Designing a nanobody against RodA

The target is rod shape-determining protein RodA from Neisseriaceae, possibly a single domain of it: MQFQEHSQTGGWEVETDGEGRLKINGRVFESAVCLAGGACRPAAERTPQDLSPASFEALPAEGARPEVVIVGTGAKQQFLHPRLNAALAAHGIGIEYMSTAAACRTLMMLQSEGREVWAWLWPSEKAV

The starting nanobody, numbered sequentially along its chain: EVQLVESGGGLVQAGGSLRLSCVASGITLSNNNMAWYRQPPGNERDWVATIMIGNTRYADSVKGRFTVSRDNAKNTLYLQMNSLEPEDTATYYCWDLDHNIWGQGTLVTVSS

Predicted complex (target, then binder):
């Protein structure tokens, strides 16, 4: 379980490897992570379905609020959370669910444009 | 087998409009995260726009002038470009972020 600050290059380098693990700034993670406010933290939520409005209240208030939250749900896109989507939209925050590989690409694309983007990323179950 | 093919580029005068198309084969686009990028002559690719399931985002330089959309019946992503400026001259590419597939590009030239 690891915590690290955002790289000095101003963005996360994020990808999945051939084993379905997360590689973040050159380091491999076998469990879910939360990328928010320039910090990489273990995700408290066991599965993507465990995300709730409380998930976003526990993060530090440092830095800007995200304009969008990207959720990588593993090897395949999983179901949307209509109540979570509505709760975040009330604060002007979008949320999108996709495979973790797509989430990595989407996160890096948006952050390269200076957008405040948070991510929850789950590795694939075949990470060994 | 899976391809993205852009079309609709050409020569247009400043202030004009063009609509670019990106047609997919071998996959459906209806729930895919898709992006438009552009590469000005002699420069690196720049992000233009992204369309996700419920969210759409634009580069500041094109916001208010460009609109990304899709037509699921035609399996096609569009970029409507209005109020074109010479700085919009570039080869425009579509990108399927879900499958990590790029199209071959379509050239847009904006003359003053």
């Amino acid at each position: 379980m690891q915590f690290q600050e955002h790289s000095q290059t101003g963005g996360w380098e994020v990808e999945t490897d051939g084993e379905g693990r997360l590689k973040i700034n050159g380091r491999v993670f076998e469990s879910a992570v939360c990328l928010a406010g320039g910090a990489c933290r273990p995700a408290a939520e066991r599965t993507p379905q465990d995300l709730s409005p409380a998930s976003f209240e526990a993060l530090p208030a440092e830095g800007a609020r995200p304009e969008v939250v990207i959720v990588g749900t593993g090897a395949k896109q999983q179901f949307l959370h209509p109540r979570l989507n509505a709760a975040l939209a009330a604060h002007g925050i979008g949320i999108e669910y996709m495979s973790t590989a797509a989430a990595c690409r989407t996160l890096m694309m948006l952050q390269s444009e200076g957008r405040e983007v948070w991510a929850w990323l789950w590795p694939s179950e075949k990470a060994v | 087998e899976v391809q993205l093919v852009e079309s609709g580029g050409g020569l247009v005068q400043a202030g004009g409009s063009l609509r670019l198309s990106c047609v997919a084969s071998g996959i459906t686009l209806s729930n895919n995260n898709m992006a438009w990028y552009r590469q000005p002559p002699g420069n690196e690719r720049d992000w233009v726009a992204t369309i996700m399931i419920g969210n759409t985002r634009y580069a500041d330089s094109v916001k208010g002038r460009f609109t990304v959309s899709r037509d699921n019946a035609k399996n096609t992503l569009y970029l409507q470009m209005n109020s074109l400026e010479p700085e919009d001259t570039a080869t425009y590419y579509c990108w399927d972020l879900d499958h990590n597939i790029w199209g071959q590009g379509t050239l847009v030239t904006v003359s003053s």

All structures and effects on binding here are computed rather than measured, and may be mistaken.

1. What happens when the nanobody takes I53P and R57F, both in CDR2? Prediction: The pair is neutral, so the starting design remains the baseline. Proline has no amide hydrogen to donate, and position 53 loses its backbone hydrogen bond to target E96. F57 trades arginine's salt bridge and hydrogen bond with target E67 for broader packing against target E67, V68, L110 and R115. Gains and losses may cancel.

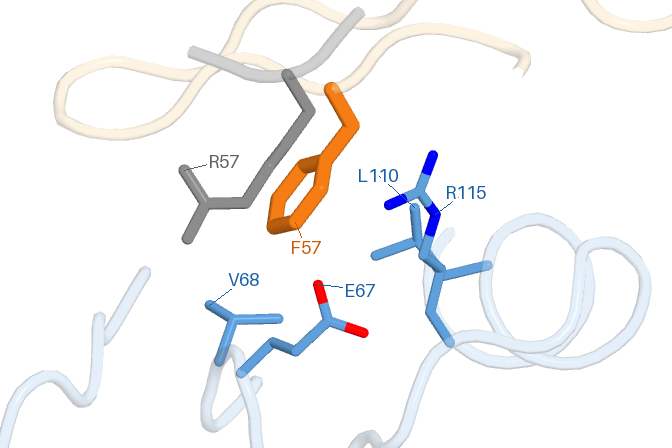
R57F beside target E67, V68, L110 and R115, with the old side chain gray, the new one orange and target residues blue. Here and below, any dashes link polar atoms that lie close in one sampled model; the text follows the consensus of the predictions, so the two can differ.

2. How does the nanobody fare with M52S and I53S in CDR2, plus D98N in CDR3? Prediction: It ranks far lower, with no reliable binding arrangement. In the baseline, M52 rests against target E96, while the backbones of I53 and D98 hydrogen-bond to target E96 and R105. Two small serines may strip away useful packing, but the individual effects cannot be separated.

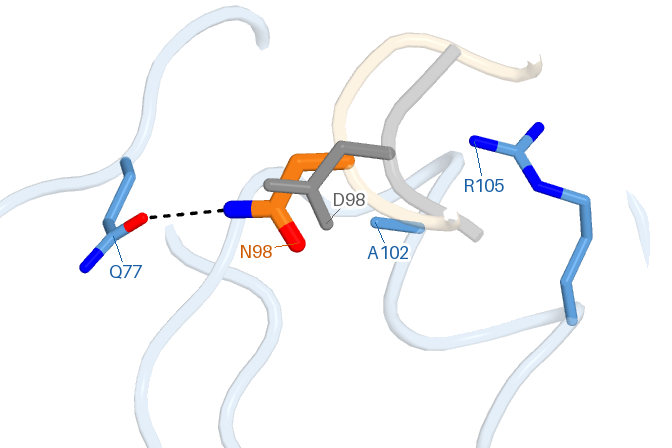
D98N near target Q77, A102 and R105.

3. What about R57N and A59Y in CDR2, together with D98Y? Prediction: The combination is strongly deleterious, and the complex becomes uncertain. Asparagine cannot keep the salt bridge to target E67. Tyrosines add bulk where A59 only grazed target R115 and where D98 met target R105 through its backbone. Any of these could contribute.

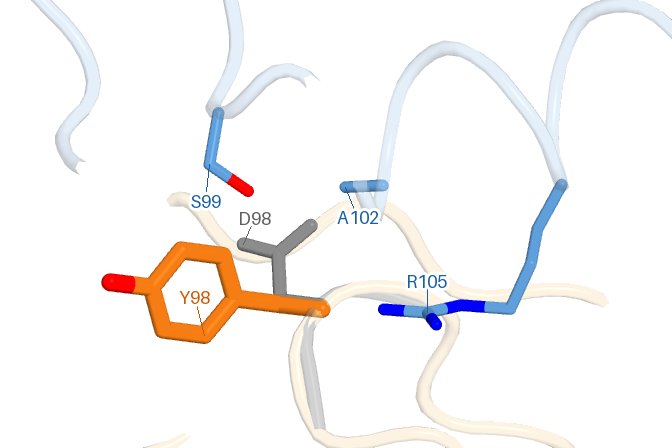
D98Y near target S99, A102 and R105.

4. Does L97I, a swap between isomers in CDR3, make a difference? Prediction: The modelled interface improves, and this becomes the baseline. Leucine lay against the target helix at R105, T106 and M109. Isoleucine touches A102 in place of T106, keeping the other contacts and the backbone hydrogen bond to R105. Branching closer to the backbone may suit this helical surface better.

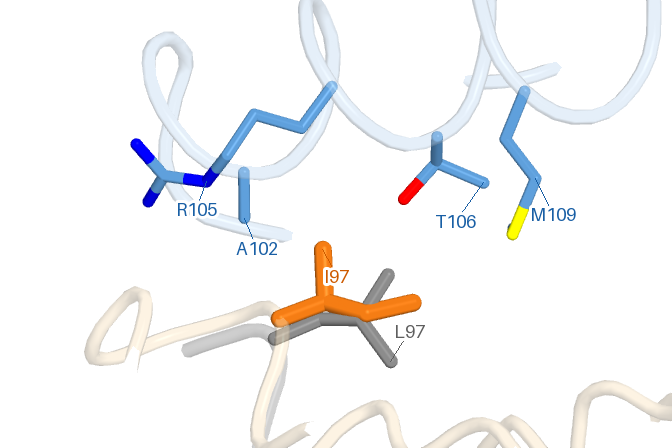
L97I beside target A102, R105, T106 and M109.

5. What does M52H do on its own? Prediction: Binding is predicted to be much weaker, and the nanobody can no longer be placed reliably. Methionine fitted against E96 on a target strand. A rigid, polar ring probably cannot settle into the space that this flexible, nonpolar chain occupied.

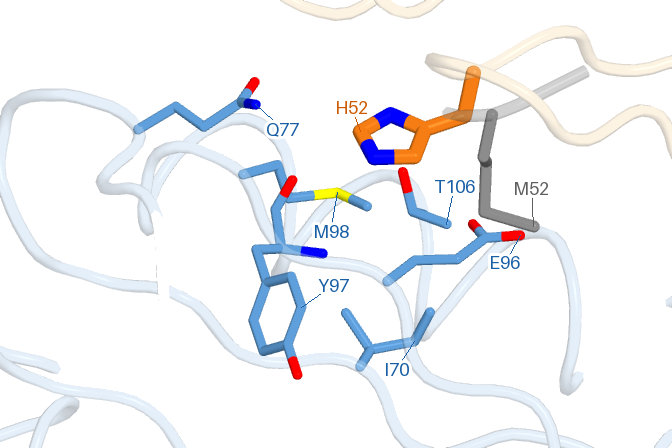
M52H among target I70, E96, Y97, M98 and T106.

6. How do I53P, N55I and Y58M work together in CDR2? Prediction: The modelled interface deteriorates sharply, leaving no dependable structure. I53 and N55 hydrogen-bonded to target E96, N55 also to the backbone of target I95, and the Y58 backbone to target R115. Losing both an amide hydrogen and a polar side chain may loosen the loop's hold on the strand.

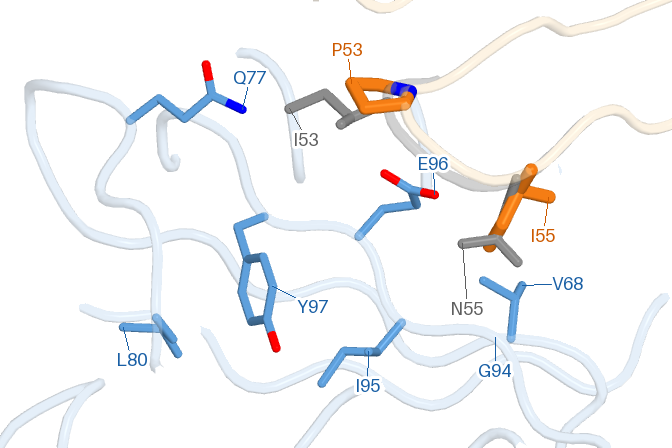
N55I and I53P near target V68, G94, I95, E96 and Y97.

7. What follows from N55R alone? Prediction: The design ranks far lower, and its position on the target is unresolved. Asparagine nestled against target G94 and E96, with hydrogen bonds to I95 and E96. Arginine might seem a natural partner for a glutamate, but it is probably too long for this close approach.

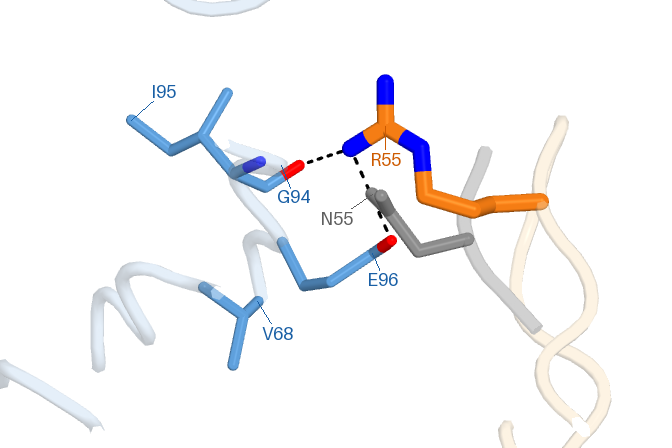
N55R beside target V68, G94, I95 and E96.

8. Where does I53H lead when joined by W95D and N100Q in CDR3? Prediction: These substitutions are highly deleterious, yielding no trustworthy complex. The nanobody's W95 covered target R105 and M109, N100 also touched R105, and I53 bonded to target E96. Replacing a broad aromatic surface with a small charged group is a plausible cause, though it is not tested alone.

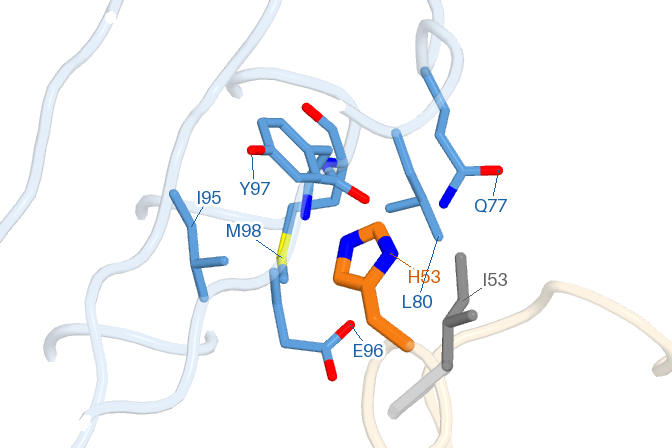
I53H, laid onto the earlier design's pose, near target Q77, L80, E96 and Y97.

9. Does shortening a side chain by one carbon, with I53V, matter? Prediction: The substitution is neutral and is not kept. Valine preserves the backbone hydrogen bond to target E96 and reaches F79 in a target loop, while the nanobody's N31 gains a backbone hydrogen bond to target Q77. These extra contacts bring no clear advantage.

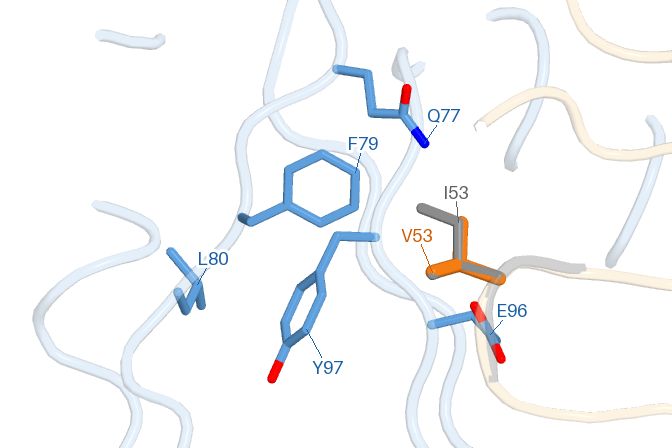
I53V beside target Q77, F79 and E96.

10. What if I53V and N55R are combined? Prediction: Predicted binding is far weaker, with no convincing placement. Since valine alone is tolerated and arginine alone is very costly, the likely cause is again arginine displacing asparagine's close fit against target G94, I95 and E96.

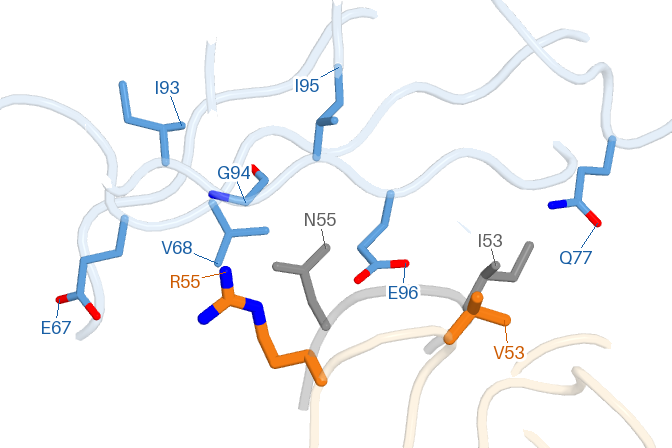
N55R and I53V near target V68, G94, I95 and E96.

11. How does N33F in CDR1 fare alongside Y58D and A59Q? Prediction: The variant ranks much lower, and its contacts cannot be read with confidence. N33 touched target M98, while Y58 and A59 lay by target R115. Phenylalanine could suit a methionine, and aspartate an arginine, but added bulk or the loss of the tyrosine ring may outweigh such pairings.

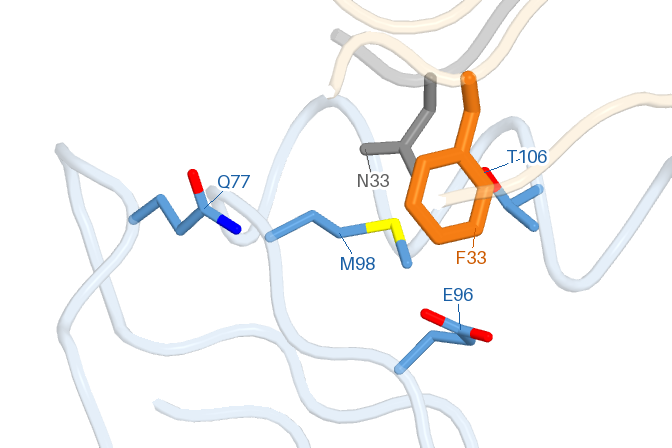
N33F near target Q77, E96, M98 and T106.

12. What comes of pairing I53V with G54Y? Prediction: Predicted binding is stronger, and both substitutions enter the baseline. Glycine offered only a backbone hydrogen bond to target E96. Tyrosine retains it and lays its ring against target F79, E96 and Y97. The V53 and N31 contacts of round 9 return, while the nanobody's I97 loses touch with target A102. As I53V alone is neutral, the new aromatic packing probably supplies the gain.

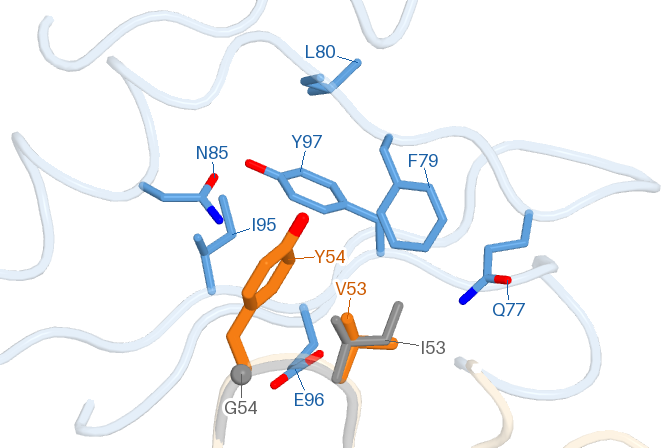
G54Y and I53V beside target Q77, F79, E96 and Y97.

13. What is the effect of S30I in CDR1 with M52L and R57F? Prediction: The trio is beneficial and is carried forward. L52 still meets target E96 and adds T106. F57 gives up the bonds to target E67 but fits against E67, V68, L110 and R115, removing a positive charge that lay close to R115. The nanobody's I97 regains target A102, while position 30 makes no lasting contact before or after. Better packing and less repulsion may both help, though no substitution is isolated.

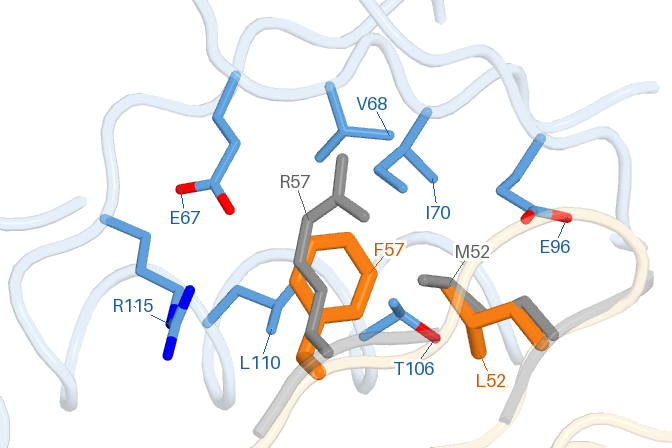
R57F and M52L among target E67, V68, E96, T106, L110 and R115.

14. How does CDR2 respond to T50F, L52S and Y54F? Prediction: The modelled interface deteriorates, so the baseline stands. F50 adds target T106 to threonine's contact with M109, and F54 keeps all of tyrosine's contacts. S52 gains a hydrogen bond to target E96 but loses T106. The smaller side chain may fill its site poorly, but the contacts do not clearly explain the decline.

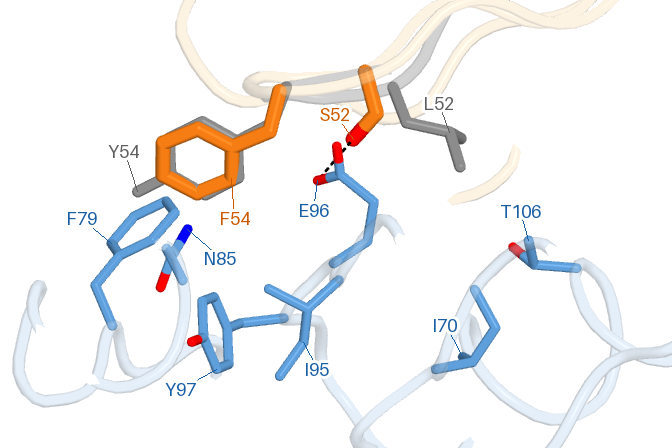
Y54F and L52S near target F79, E96, Y97 and T106.

15. What happens when T50E, N55D and N100R introduce three charges? Prediction: The design ranks far lower, and no arrangement is dependable. In the baseline, these positions contact target M109, E96 and R105, respectively. The substitutions would put a charge against a nonpolar methionine, an acid beside an acid and an arginine beside an arginine, each a plausible penalty.

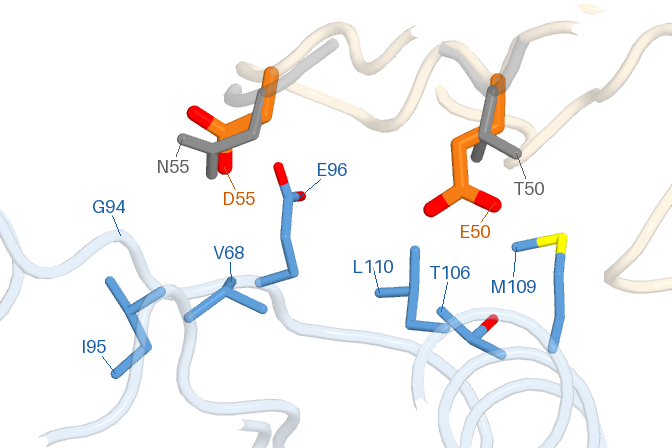
T50E and N55D, laid onto the earlier design's pose, near target E96, T106, M109 and L110.

16. What does F57N change? Prediction: The substitution is deleterious. Phenylalanine spanned target E67, V68, L110 and R115, whereas asparagine only brushes R115, and the nanobody's N33 also loses contact with target M98. This partly nonpolar patch appears to need a side chain large enough to cover it.

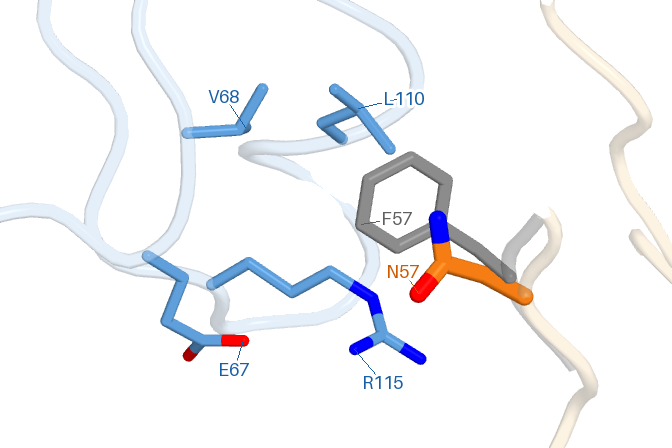
F57N beside target E67, V68, L110 and R115.

17. And what of N55G, which removes a side chain altogether? Prediction: The ranking is essentially unchanged, and the baseline keeps N55. Glycine retains the backbone hydrogen bond to target E96 but loses asparagine's other contacts there, and F57 slips away from target R115. The side-chain hydrogen bond therefore seems dispensable, suggesting that arginine's cost in round 7 comes from its bulk or charge.

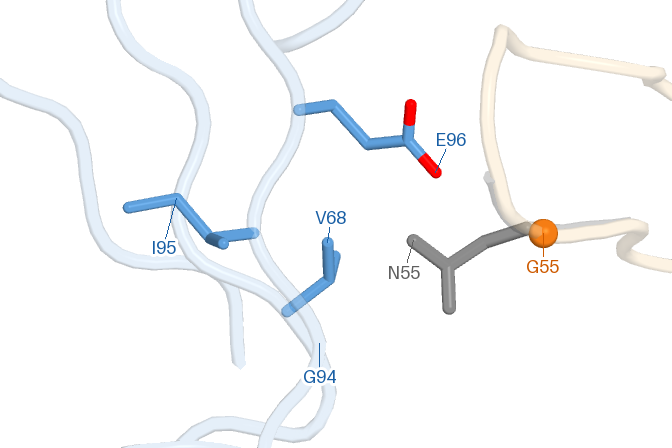
N55G beside target V68, G94, I95 and E96.

18. How do L52M and Y54G, both returns to starting residues, compare with the baseline? Prediction: Predicted binding is weaker. M52 loses target T106, and G54 keeps only its backbone hydrogen bond to target E96, giving up the packing around F79 and Y97. Contact with target A102 passes from the nanobody's I97 to D98. The decline agrees with round 12 on the value of the ring, although the two substitutions share the result.

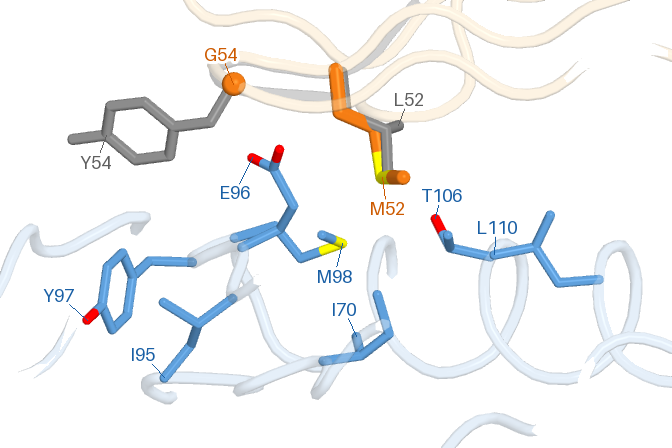
L52M and Y54G near target I70, E96, Y97 and T106.

The best design overall comes from round 13 and carries S30I, M52L, I53V, G54Y, R57F and L97I. It ranks far higher than the start, and its interface is modelled with confidence.

Its sequence is: EVQLVESGGGLVQAGGSLRLSCVASGITLINNNMAWYRQPPGNERDWVATILVYNTFYADSVKGRFTVSRDNAKNTLYLQMNSLEPEDTATYYCWDIDHNIWGQGTLVTVSS

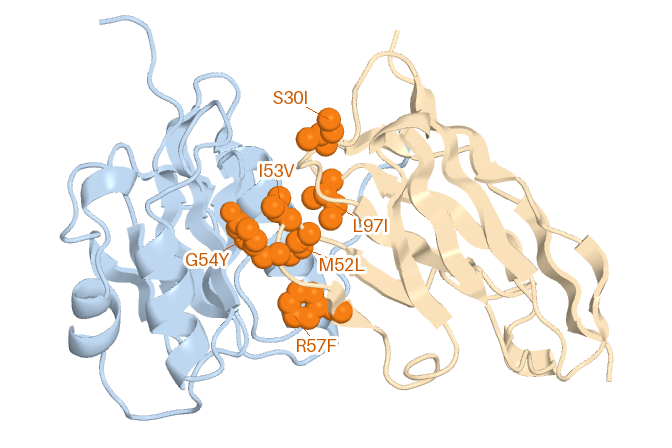
The final complex, with the target pale blue, the nanobody pale orange and side chains that differ from the start as orange spheres.

What, then, does this target want from a binder? The predictions favor a CDR2 whose backbone at positions 53 to 55 hydrogen-bonds to target E96, with well-fitted side chains around it. That means leucine or methionine at 52, valine or isoleucine at 53, and tyrosine at 54 against target F79 and Y97. Position 55 accepts a small, uncharged asparagine or glycine, while 57 prefers phenylalanine to asparagine over target V68 and L110.

Along the target helix, the predictions favor isoleucine at nanobody position 97, against A102 and M109. The nanobody's Y37, W47, T50 and W95 also surround target M109, and the backbones of I97 and D98 hold target R105, although these other residues are never varied alone.

The clearest things to avoid are histidine at 52, arginine at 55 and asparagine at 57. Evidence from combined substitutions also cautions against serine at 52, against replacing W95 with a small acid, and against adding charges beside target M109 or like charges beside target E96 and R105.